Engineer: A small helical alanine, ringed by four antibody side chains, marks this site on the biopolymer transporter ExbD from Actinomycetota.

The target sequence is MPERYDLRAMQYGPDPMMFFEDTFNRISAELNPGQEATVVVNPEKMNEPVAQIANLAEASGLSVIMVRETASDEAVIEVKKRAA

The starting antibody Fv is VH: DVQLQESGPSLVKPSQTLSLTCSVTGDSITSDAWSWIRKFPGNRLEYMGYVYPSGNALYNPSLKSRISITRDTSKNQYYLDLNSVTTEDTATYYCANLNLDYWGQGTLVTVSA VL: DIVLTQSPATLSVTPGNSVSLSCRASQSVRKKLHWYQQKSHESPRLLIKAATERMSGIPSRFSGSGSGTDFTLSINSVETEDFGMYFCQQQHGVTWTFGGGTKLEIK

Predicted complex (target, then binder):
């Protein structure tokens, strides 16, 4: 069962790259190898492209499966924790 | 510093597959995601798509039925395949990182019978 | 798709004078707009990211402004090495587009 992390209401702070780097590290630590998750973000709260945000998941041991825009204030990043 | 270099044929016949290689030096391709961009005659730029370190790629919807972007981490290279080309695919093709702050020199590909 | 309209298409200027290049988006891209320079026989170079952030190594005579739909690249005291093409690009959402370009040429 994919986990769901809805981050749209969170404060990303003055450095969204740092916020998401920390957040993907925590998500990765919570997932089991091979487990999928859906991460939902609000692109209007940051200047960085969603693709760049998703790339931080790659550095945290999560493989990016899909990035898609579902609304102007909603983008979905699907990830999978890499097998050990 | 990161350097990118495109390679491949400069002439492709219509209906064939255009295949290009980007060789990356100065860093591992697993440290970023990697893009293909093309510039048509008349100075129009088009973002074609990109590939993540894990190998998953995302494409411009206008190309999605014809495009494939892949990578080979052991060679530190990534690739563009564009199927069923026409003369309208004549362009200079660039490789770049995801954020487009590192670019290759570009390679002109002409599609002509 | 978000259309970026750059104007003017060609801008002729005497070195030493200042110029402004316009980029207008068909819908808001907030500050997710970037400016590139491409000189003859060279690859594009990122000048300004996120509407206003000058990249390292870019001369201070280049500056960007705007948000939403209206964006400007300003070049104070144009130098001979500045002639070439200038493109804007938006990265709002997951579908990215470029403007048609402004050619900066010697008057």
């Amino acid at each position: 069962m994919p986990e769901r992390y809805d981050l749209r209401a969170m404060q990303y702070g003055p450095d969204p790259m740092m916020f998401f780097e920390d957040t993907f590290n925590r998500i990765s630590a919570e997932l089991n190898p091979g487990q999928e998750a859906t991460v939902v973000v609000n692109p209007e709260k940051m200047n960085e492209p969603v693709a760049q945000i998703a790339n931080l998941a790659e550095a945290s041991g999560l493989s990016v499966i899909m990035v898609r825009e579902t609304a102007s204030d909603e983008a979905v990043i699907e990830v999978k924790k890499r097998a050990a | 510093d990161v350097q990118l270099q495109e390679s491949g044929p400069s002439l492709v016949k219509p209906s064939q597959t255009l295949s290009l290689t980007c060789s990356v030096t100065g860093d591992s391709i697993t440290s970023d995601a990697w893009s293909w961009i093309r510039k048509f005659p008349g100075n129009r730029l088009e973002y074609m798509g990109y590939v993540y370190p894990s190998g998953n790629a995302l494409y411009n919807p206008s190309l999605k039925s014809r495009i494939s972007i892949t990578r080979d981490t052991s060679k530190n290279q990534y690739y563009l395949d564009l199927n069923s080309v026409t003369t309208e695919d004549t362009a200079t093709y660039y490789c770049a990182n995801l954020n487009l702050d590192y670019w290759g020199q570009g390679t002109l590909v002409t599609v002509s019978a | 798709d978000i259309v970026l309209t750059q104007s003017p298409a060609t801008l002729s200027v005497t070195p030493g004078n200042s110029v402004s290049l316009s980029c207008r988006a068909s819908q808001s891209v907030r500050k997710k707009l970037h400016w590139y320079q491409q000189k003859s026989h060279e690859s594009p170079r990122l000048l300004i990211k996120a509407a206003t952030e000058r990249m390292s190594g870019i001369p201070s005579r280049f500056s960007g402004s705007g948000s939403g739909t209206d964006f400007t690249l300003s070049i104070n005291s144009v130098e001979t090495e500045d002639f070439g093409m200038y493109f804007c690009q938006q990265q709002h959402g997951v579908t990215w587009t470029f403007g048609g370009g402004t050619k900066l040429e010697i008057k």

Analyst: Every structure and binding effect here is computed, and however plausible, none is measured. That alanine is Ala51. Numbering runs sequentially along each chain; antibody residues are marked heavy or light, and unmarked residues are the target's. The starting design is our reference until something beats it.

Engineer: The first round swaps heavy tyrosine 50 to tryptophan, heavy tyrosine 52 to isoleucine and light arginine 30 to asparagine. Both tyrosines touch Ala51, and the arginine contacts Glu44. Harmful or helpful?

Analyst: Very harmful, the prediction says. No reliable complex emerges, so the blame cannot be divided.

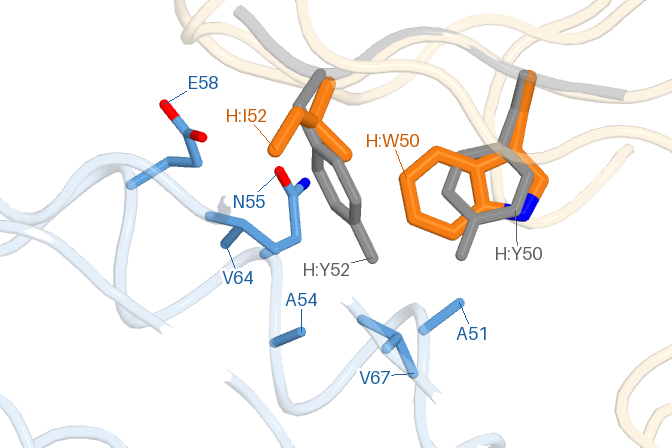
Heavy tyrosine 50 to tryptophan and tyrosine 52 to isoleucine, overlaid on the earlier pose near Ala51, with old side chains gray, new ones orange and target residues blue. Each close-up shows one of several predicted models, with close polar atoms joined by dashes; the text counts only contacts that most of the models share.

Engineer: Next come heavy tyrosine 52 to lysine, heavy serine 54 to asparagine and light glutamine 91 to methionine. The tyrosine lies against Ala54, Asn55, Glu58 and Val64, the serine hydrogen-bonds to Glu58, and the glutamine touches Pro49. Is that likely to hurt?

Analyst: Yes, it likely hurts badly, and the pose is uncertain. Lysine may be ill-suited to a partly nonpolar patch.

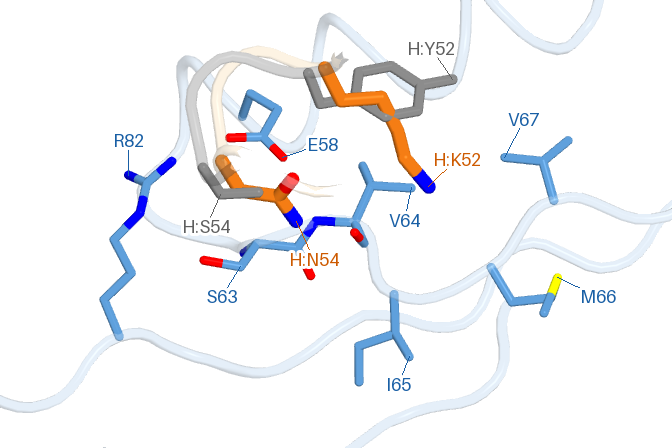
Heavy tyrosine 52 to lysine and serine 54 to asparagine, overlaid on the earlier pose near Glu58 and Val64.

Engineer: Heavy Asn56 hydrogen-bonds to the Val64 backbone. Can swapping asparagine 56 to serine out-bind the reference?

Analyst: No, it ties in the prediction. Serine keeps that bond, so a smaller polar group seems sufficient.

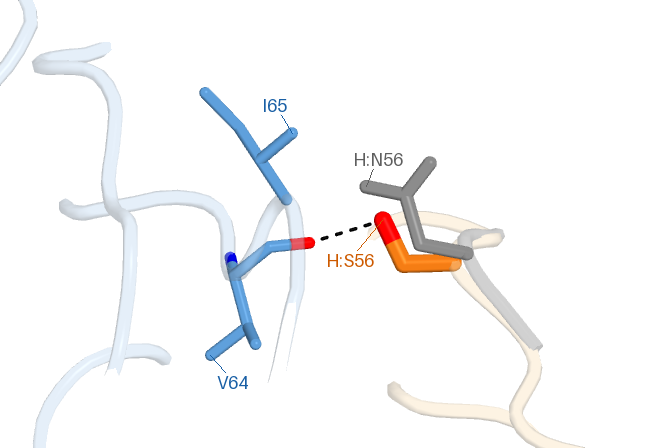
Heavy asparagine 56 to serine, beside Val64 and Ile65.

Engineer: Take heavy tyrosine 50 to leucine, tyrosine 52 to phenylalanine and leucine 98 to phenylalanine. All three originals contact Ala51. Does this harm or help?

Analyst: It is predicted to harm, with no dependable pose. Reshaping three neighbors of one alanine may spoil their fit.

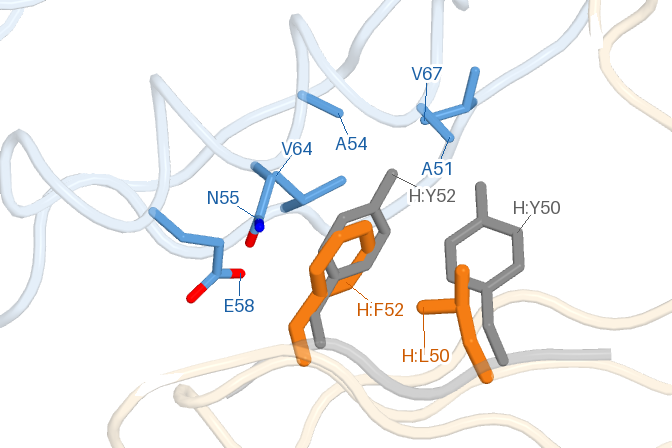
Heavy tyrosine 50 to leucine and tyrosine 52 to phenylalanine, near Ala51 and Ala54.

Engineer: Now pair heavy tyrosine 52 to phenylalanine with heavy leucine 58 to isoleucine. The tyrosine hydrogen-bonds to the Ala51 backbone, and the leucine touches Val67. Will binding suffer?

Analyst: No, it should actually improve greatly in the model, and this becomes the reference. The ring loses its hydrogen bond but reaches Val67, while the isoleucine adds Met66. Nonpolar packing against this strand may explain it, though neither swap is isolated.

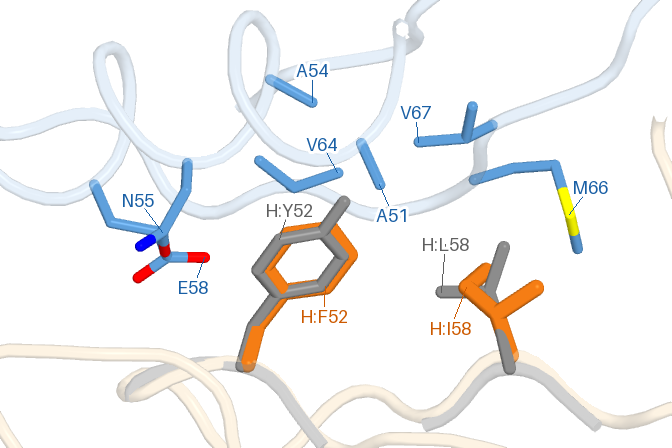
Heavy tyrosine 52 to phenylalanine and leucine 58 to isoleucine, near Val64, Met66 and Val67.

Engineer: Can heavy phenylalanine 52 to glycine, isoleucine 58 to glutamate and asparagine 99 to tyrosine beat that? The first two residues share Val67; the third grazes Gln52.

Analyst: No, predicted binding falls far short, with no trustworthy pose. Removing the ring and putting charge beside nonpolar residues could both cost.

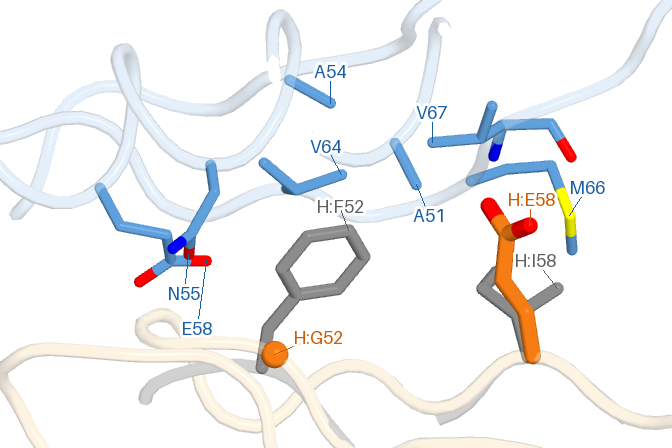
Heavy phenylalanine 52 to glycine and isoleucine 58 to glutamate, overlaid on the earlier pose near Val64 and Val67.

Engineer: What about heavy proline 53 to aspartate, serine 54 to asparagine and asparagine 99 to threonine? The first two meet Glu58, and the third brushes Gln52. Harmful or helpful?

Analyst: Strongly harmful, as computed. The pose is unresolved, but aspartate might repel Glu58, and losing proline might loosen the loop.

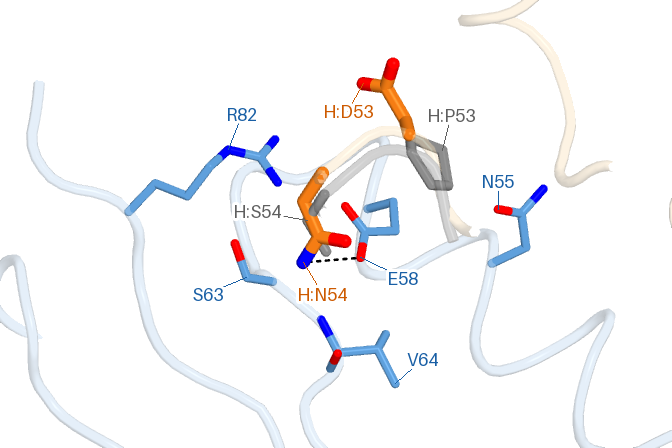
Heavy proline 53 to aspartate and serine 54 to asparagine, near Glu58 and Ser63.

Engineer: This round has heavy tyrosine 50 to valine, heavy proline 53 to histidine and light arginine 30 to lysine. The originals contact Ala51, Glu58 and the loop around Glu44, respectively. Is it likely to hurt?

Analyst: Yes, a large loss is predicted. Without a credible pose, contacts cannot explain it.

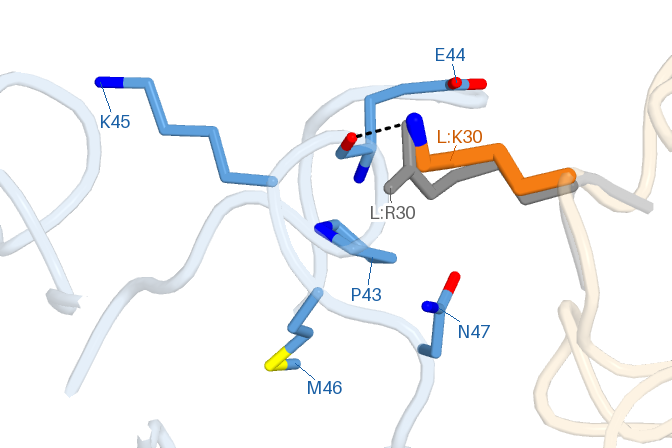
Light arginine 30 to lysine, beside Glu44, Met46 and Asn47.

Engineer: Heavy Asn56 still bonds to the Val64 backbone. Can asparagine 56 to valine out-bind the reference?

Analyst: No, the model has them level. Valine rests on Ile65, and heavy Ser54 picks up a bond to the Val64 backbone, perhaps compensating. The asparagine stays.

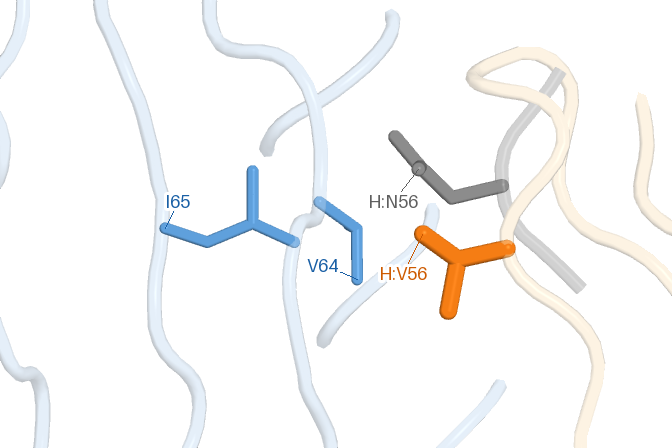
Heavy asparagine 56 to valine, beside Val64 and Ile65.

Engineer: Heavy Asp32 hydrogen-bonds to Asn55. Is aspartate 32 to asparagine harmful or helpful?

Analyst: Harmful, by prediction. The bond survives, so contacts don't explain it; the charged carboxylate may simply be a stronger acceptor.

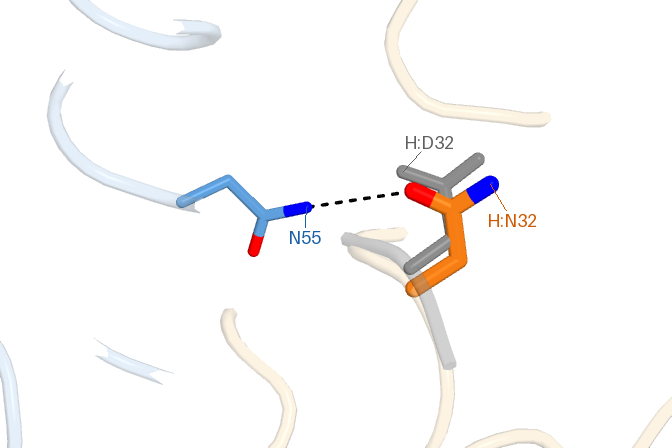
Heavy aspartate 32 to asparagine, beside Asn55.

Engineer: Would heavy asparagine 56 to leucine with isoleucine 58 to serine hurt? The asparagine holds Val64, and the isoleucine covers Met66 and Val67.

Analyst: Yes, it is expected to hurt. Leucine touches Val64 and Met66 without the backbone bond, while serine makes no lasting contact. Uncovering Val67 may be the cost, though light Lys32 also loses contacts.

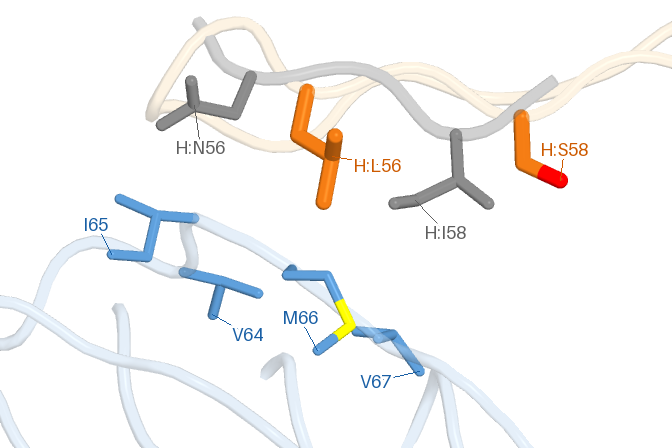
Heavy asparagine 56 to leucine and isoleucine 58 to serine, along Val64 to Val67.

Engineer: Consider heavy phenylalanine 52 to methionine, light lysine 32 to leucine and light valine 94 to phenylalanine. The ring bridges helix and strand, the lysine bonds to the Pro43 backbone, and the valine touches Glu69. Can this variant win?

Analyst: No, it falls far short in the prediction, with no settled pose. Leucine cannot supply lysine's hydrogen bond, which is one possible cause.

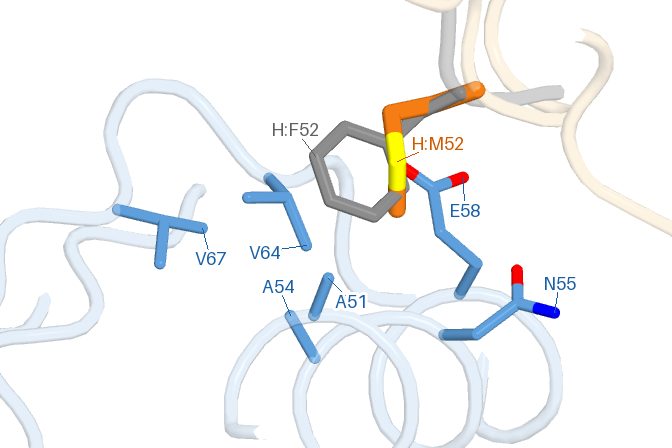
Heavy phenylalanine 52 to methionine, near Ala54, Val64 and Val67.

Engineer: Light Arg30 hydrogen-bonds to Asn47 and the Glu44 and Met46 backbones. Is arginine 30 to glycine harmful or helpful?

Analyst: Helpful, the model says, and it becomes the reference. Glycine makes no stable contact, and heavy Asp32 loses its Asn55 bond, but light Lys32 gains Pro49. Contacts hardly explain the gain; perhaps immobilizing a long arginine costs more than its bonds repay.

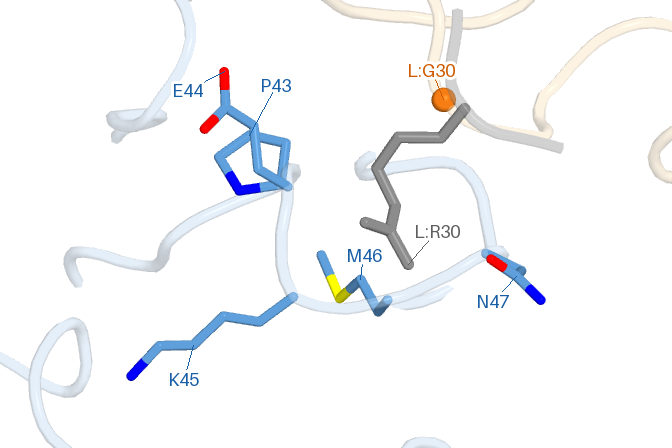
Light arginine 30 to glycine, beside the loop from Pro43 to Asn47.

Engineer: Next are heavy phenylalanine 52 to leucine and asparagine 56 to serine. Both originals touch Val64, and the ring also reaches Ala54 and Val67. Is that likely to hurt?

Analyst: Yes, severely, in the prediction. Serine keeps the backbone bond, but leucine misses Ala54 and Val67. Since serine alone is neutral in an earlier design, the missing ring is the likelier cause.

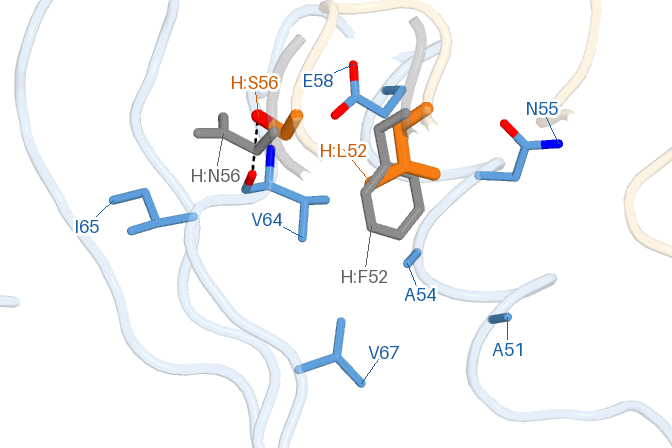
Heavy phenylalanine 52 to leucine and asparagine 56 to serine, near Ala54, Val64 and Val67.

Engineer: Can heavy alanine 33 to threonine, heavy proline 53 to glycine and light lysine 32 to arginine out-bind the reference? The alanine skims Asn55, the proline meets Glu58, and the lysine bonds to the Pro43 and Met46 backbones.

Analyst: No, computed binding falls far behind. No pose is convincing, so the cause stays open.

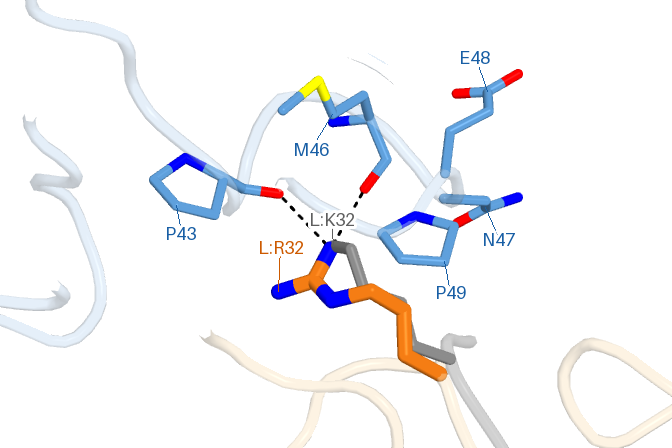
Light lysine 32 to arginine, near Pro43, Met46 and Pro49.

Engineer: Now take heavy asparagine 56 to valine, light glutamate 53 to threonine and light valine 94 to leucine. The asparagine bonds to Val64, the glutamate has no steady partner, and the valine touches Val67 and Arg68. Harmful or helpful?

Analyst: Very helpful, as predicted, and all three enter the reference. Light Leu94 adds Val50 and Glu69, heavy Val56 meets Ile65, and light Thr53 stays out of contact. Heavy Asp32 regains Asn55. With the heavy swap neutral earlier, leucine's longer reach is a plausible but unproven cause.

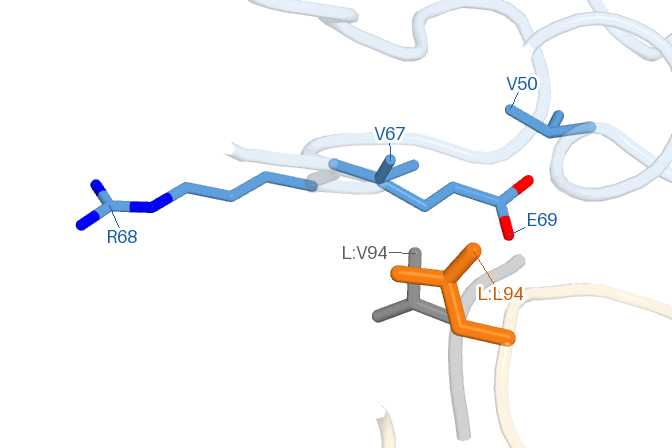
Light valine 94 to leucine, among Val50, Val67, Arg68 and Glu69.

Engineer: Heavy Ser31 only grazes Asn55. Would serine 31 to aspartate hurt?

Analyst: No, predicted binding stays about the same. Aspartate is just as peripheral, so its charge probably matters little.

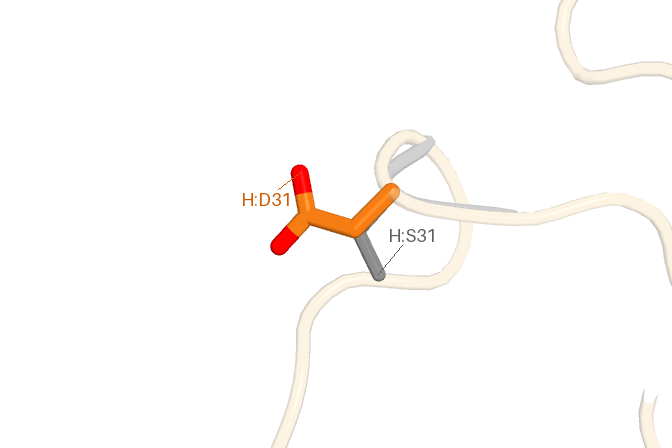
Heavy serine 31 to aspartate, with no target residue close enough to draw.

Engineer: Heavy Phe52 now contacts Ala51, Ala54, Asn55, Val64 and Val67. Can phenylalanine 52 to tyrosine out-bind the reference?

Analyst: No, it falls far short in the model, despite restoring the bond to the Ala51 backbone. Burying the hydroxyl probably costs more in lost hydration than that bond returns.

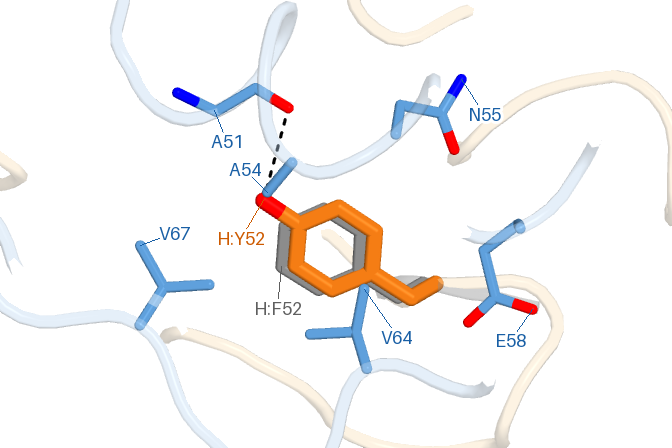
Heavy phenylalanine 52 to tyrosine, near Ala51, Ala54 and Val64.

Engineer: Which design comes out best, and what does this target want?

Analyst: The best carries heavy Phe52, Val56 and Ile58 with light Gly30, Thr53 and Leu94. It has a confidently modelled interface and is predicted to bind far better than the start.

Its sequence is VH: DVQLQESGPSLVKPSQTLSLTCSVTGDSITSDAWSWIRKFPGNRLEYMGYVFPSGVAIYNPSLKSRISITRDTSKNQYYLDLNSVTTEDTATYYCANLNLDYWGQGTLVTVSA VL: DIVLTQSPATLSVTPGNSVSLSCRASQSVGKKLHWYQQKSHESPRLLIKAATTRMSGIPSRFSGSGSGTDFTLSINSVETEDFGMYFCQQQHGLTWTFGGGTKLEIK

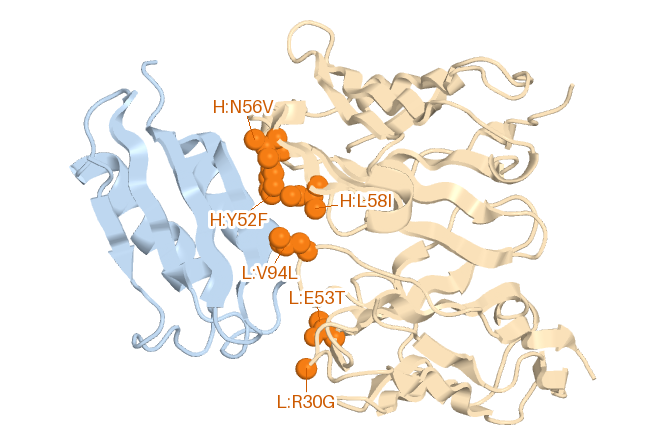
The whole final complex, with the target pale blue, the antibody pale orange and side chains changed from the start as orange spheres.

Analyst: The predictions favor nonpolar packing across the target's helix and neighboring strand: phenylalanine at heavy 52 between Ala51 and Val67, and probably leucine at light 94 reaching Val50. Heavy Tyr50, heavy Leu98 and light Trp96 complete the cover over Ala51.

Around that core, they favor heavy Asp32 bonding to Asn55, heavy Pro53 and Ser54 against Glu58, and light Lys32 holding the Pro43 loop, although the last three are only changed alongside other swaps. Heavy 56 accepts asparagine, serine or valine, and light 30 does better as glycine than arginine.

They disfavor adding a hydroxyl or losing the ring at heavy 52, neutralizing heavy Asp32 and, less certainly, putting polar residues at heavy 58. An extra hydrogen bond is no guarantee of better predicted binding here.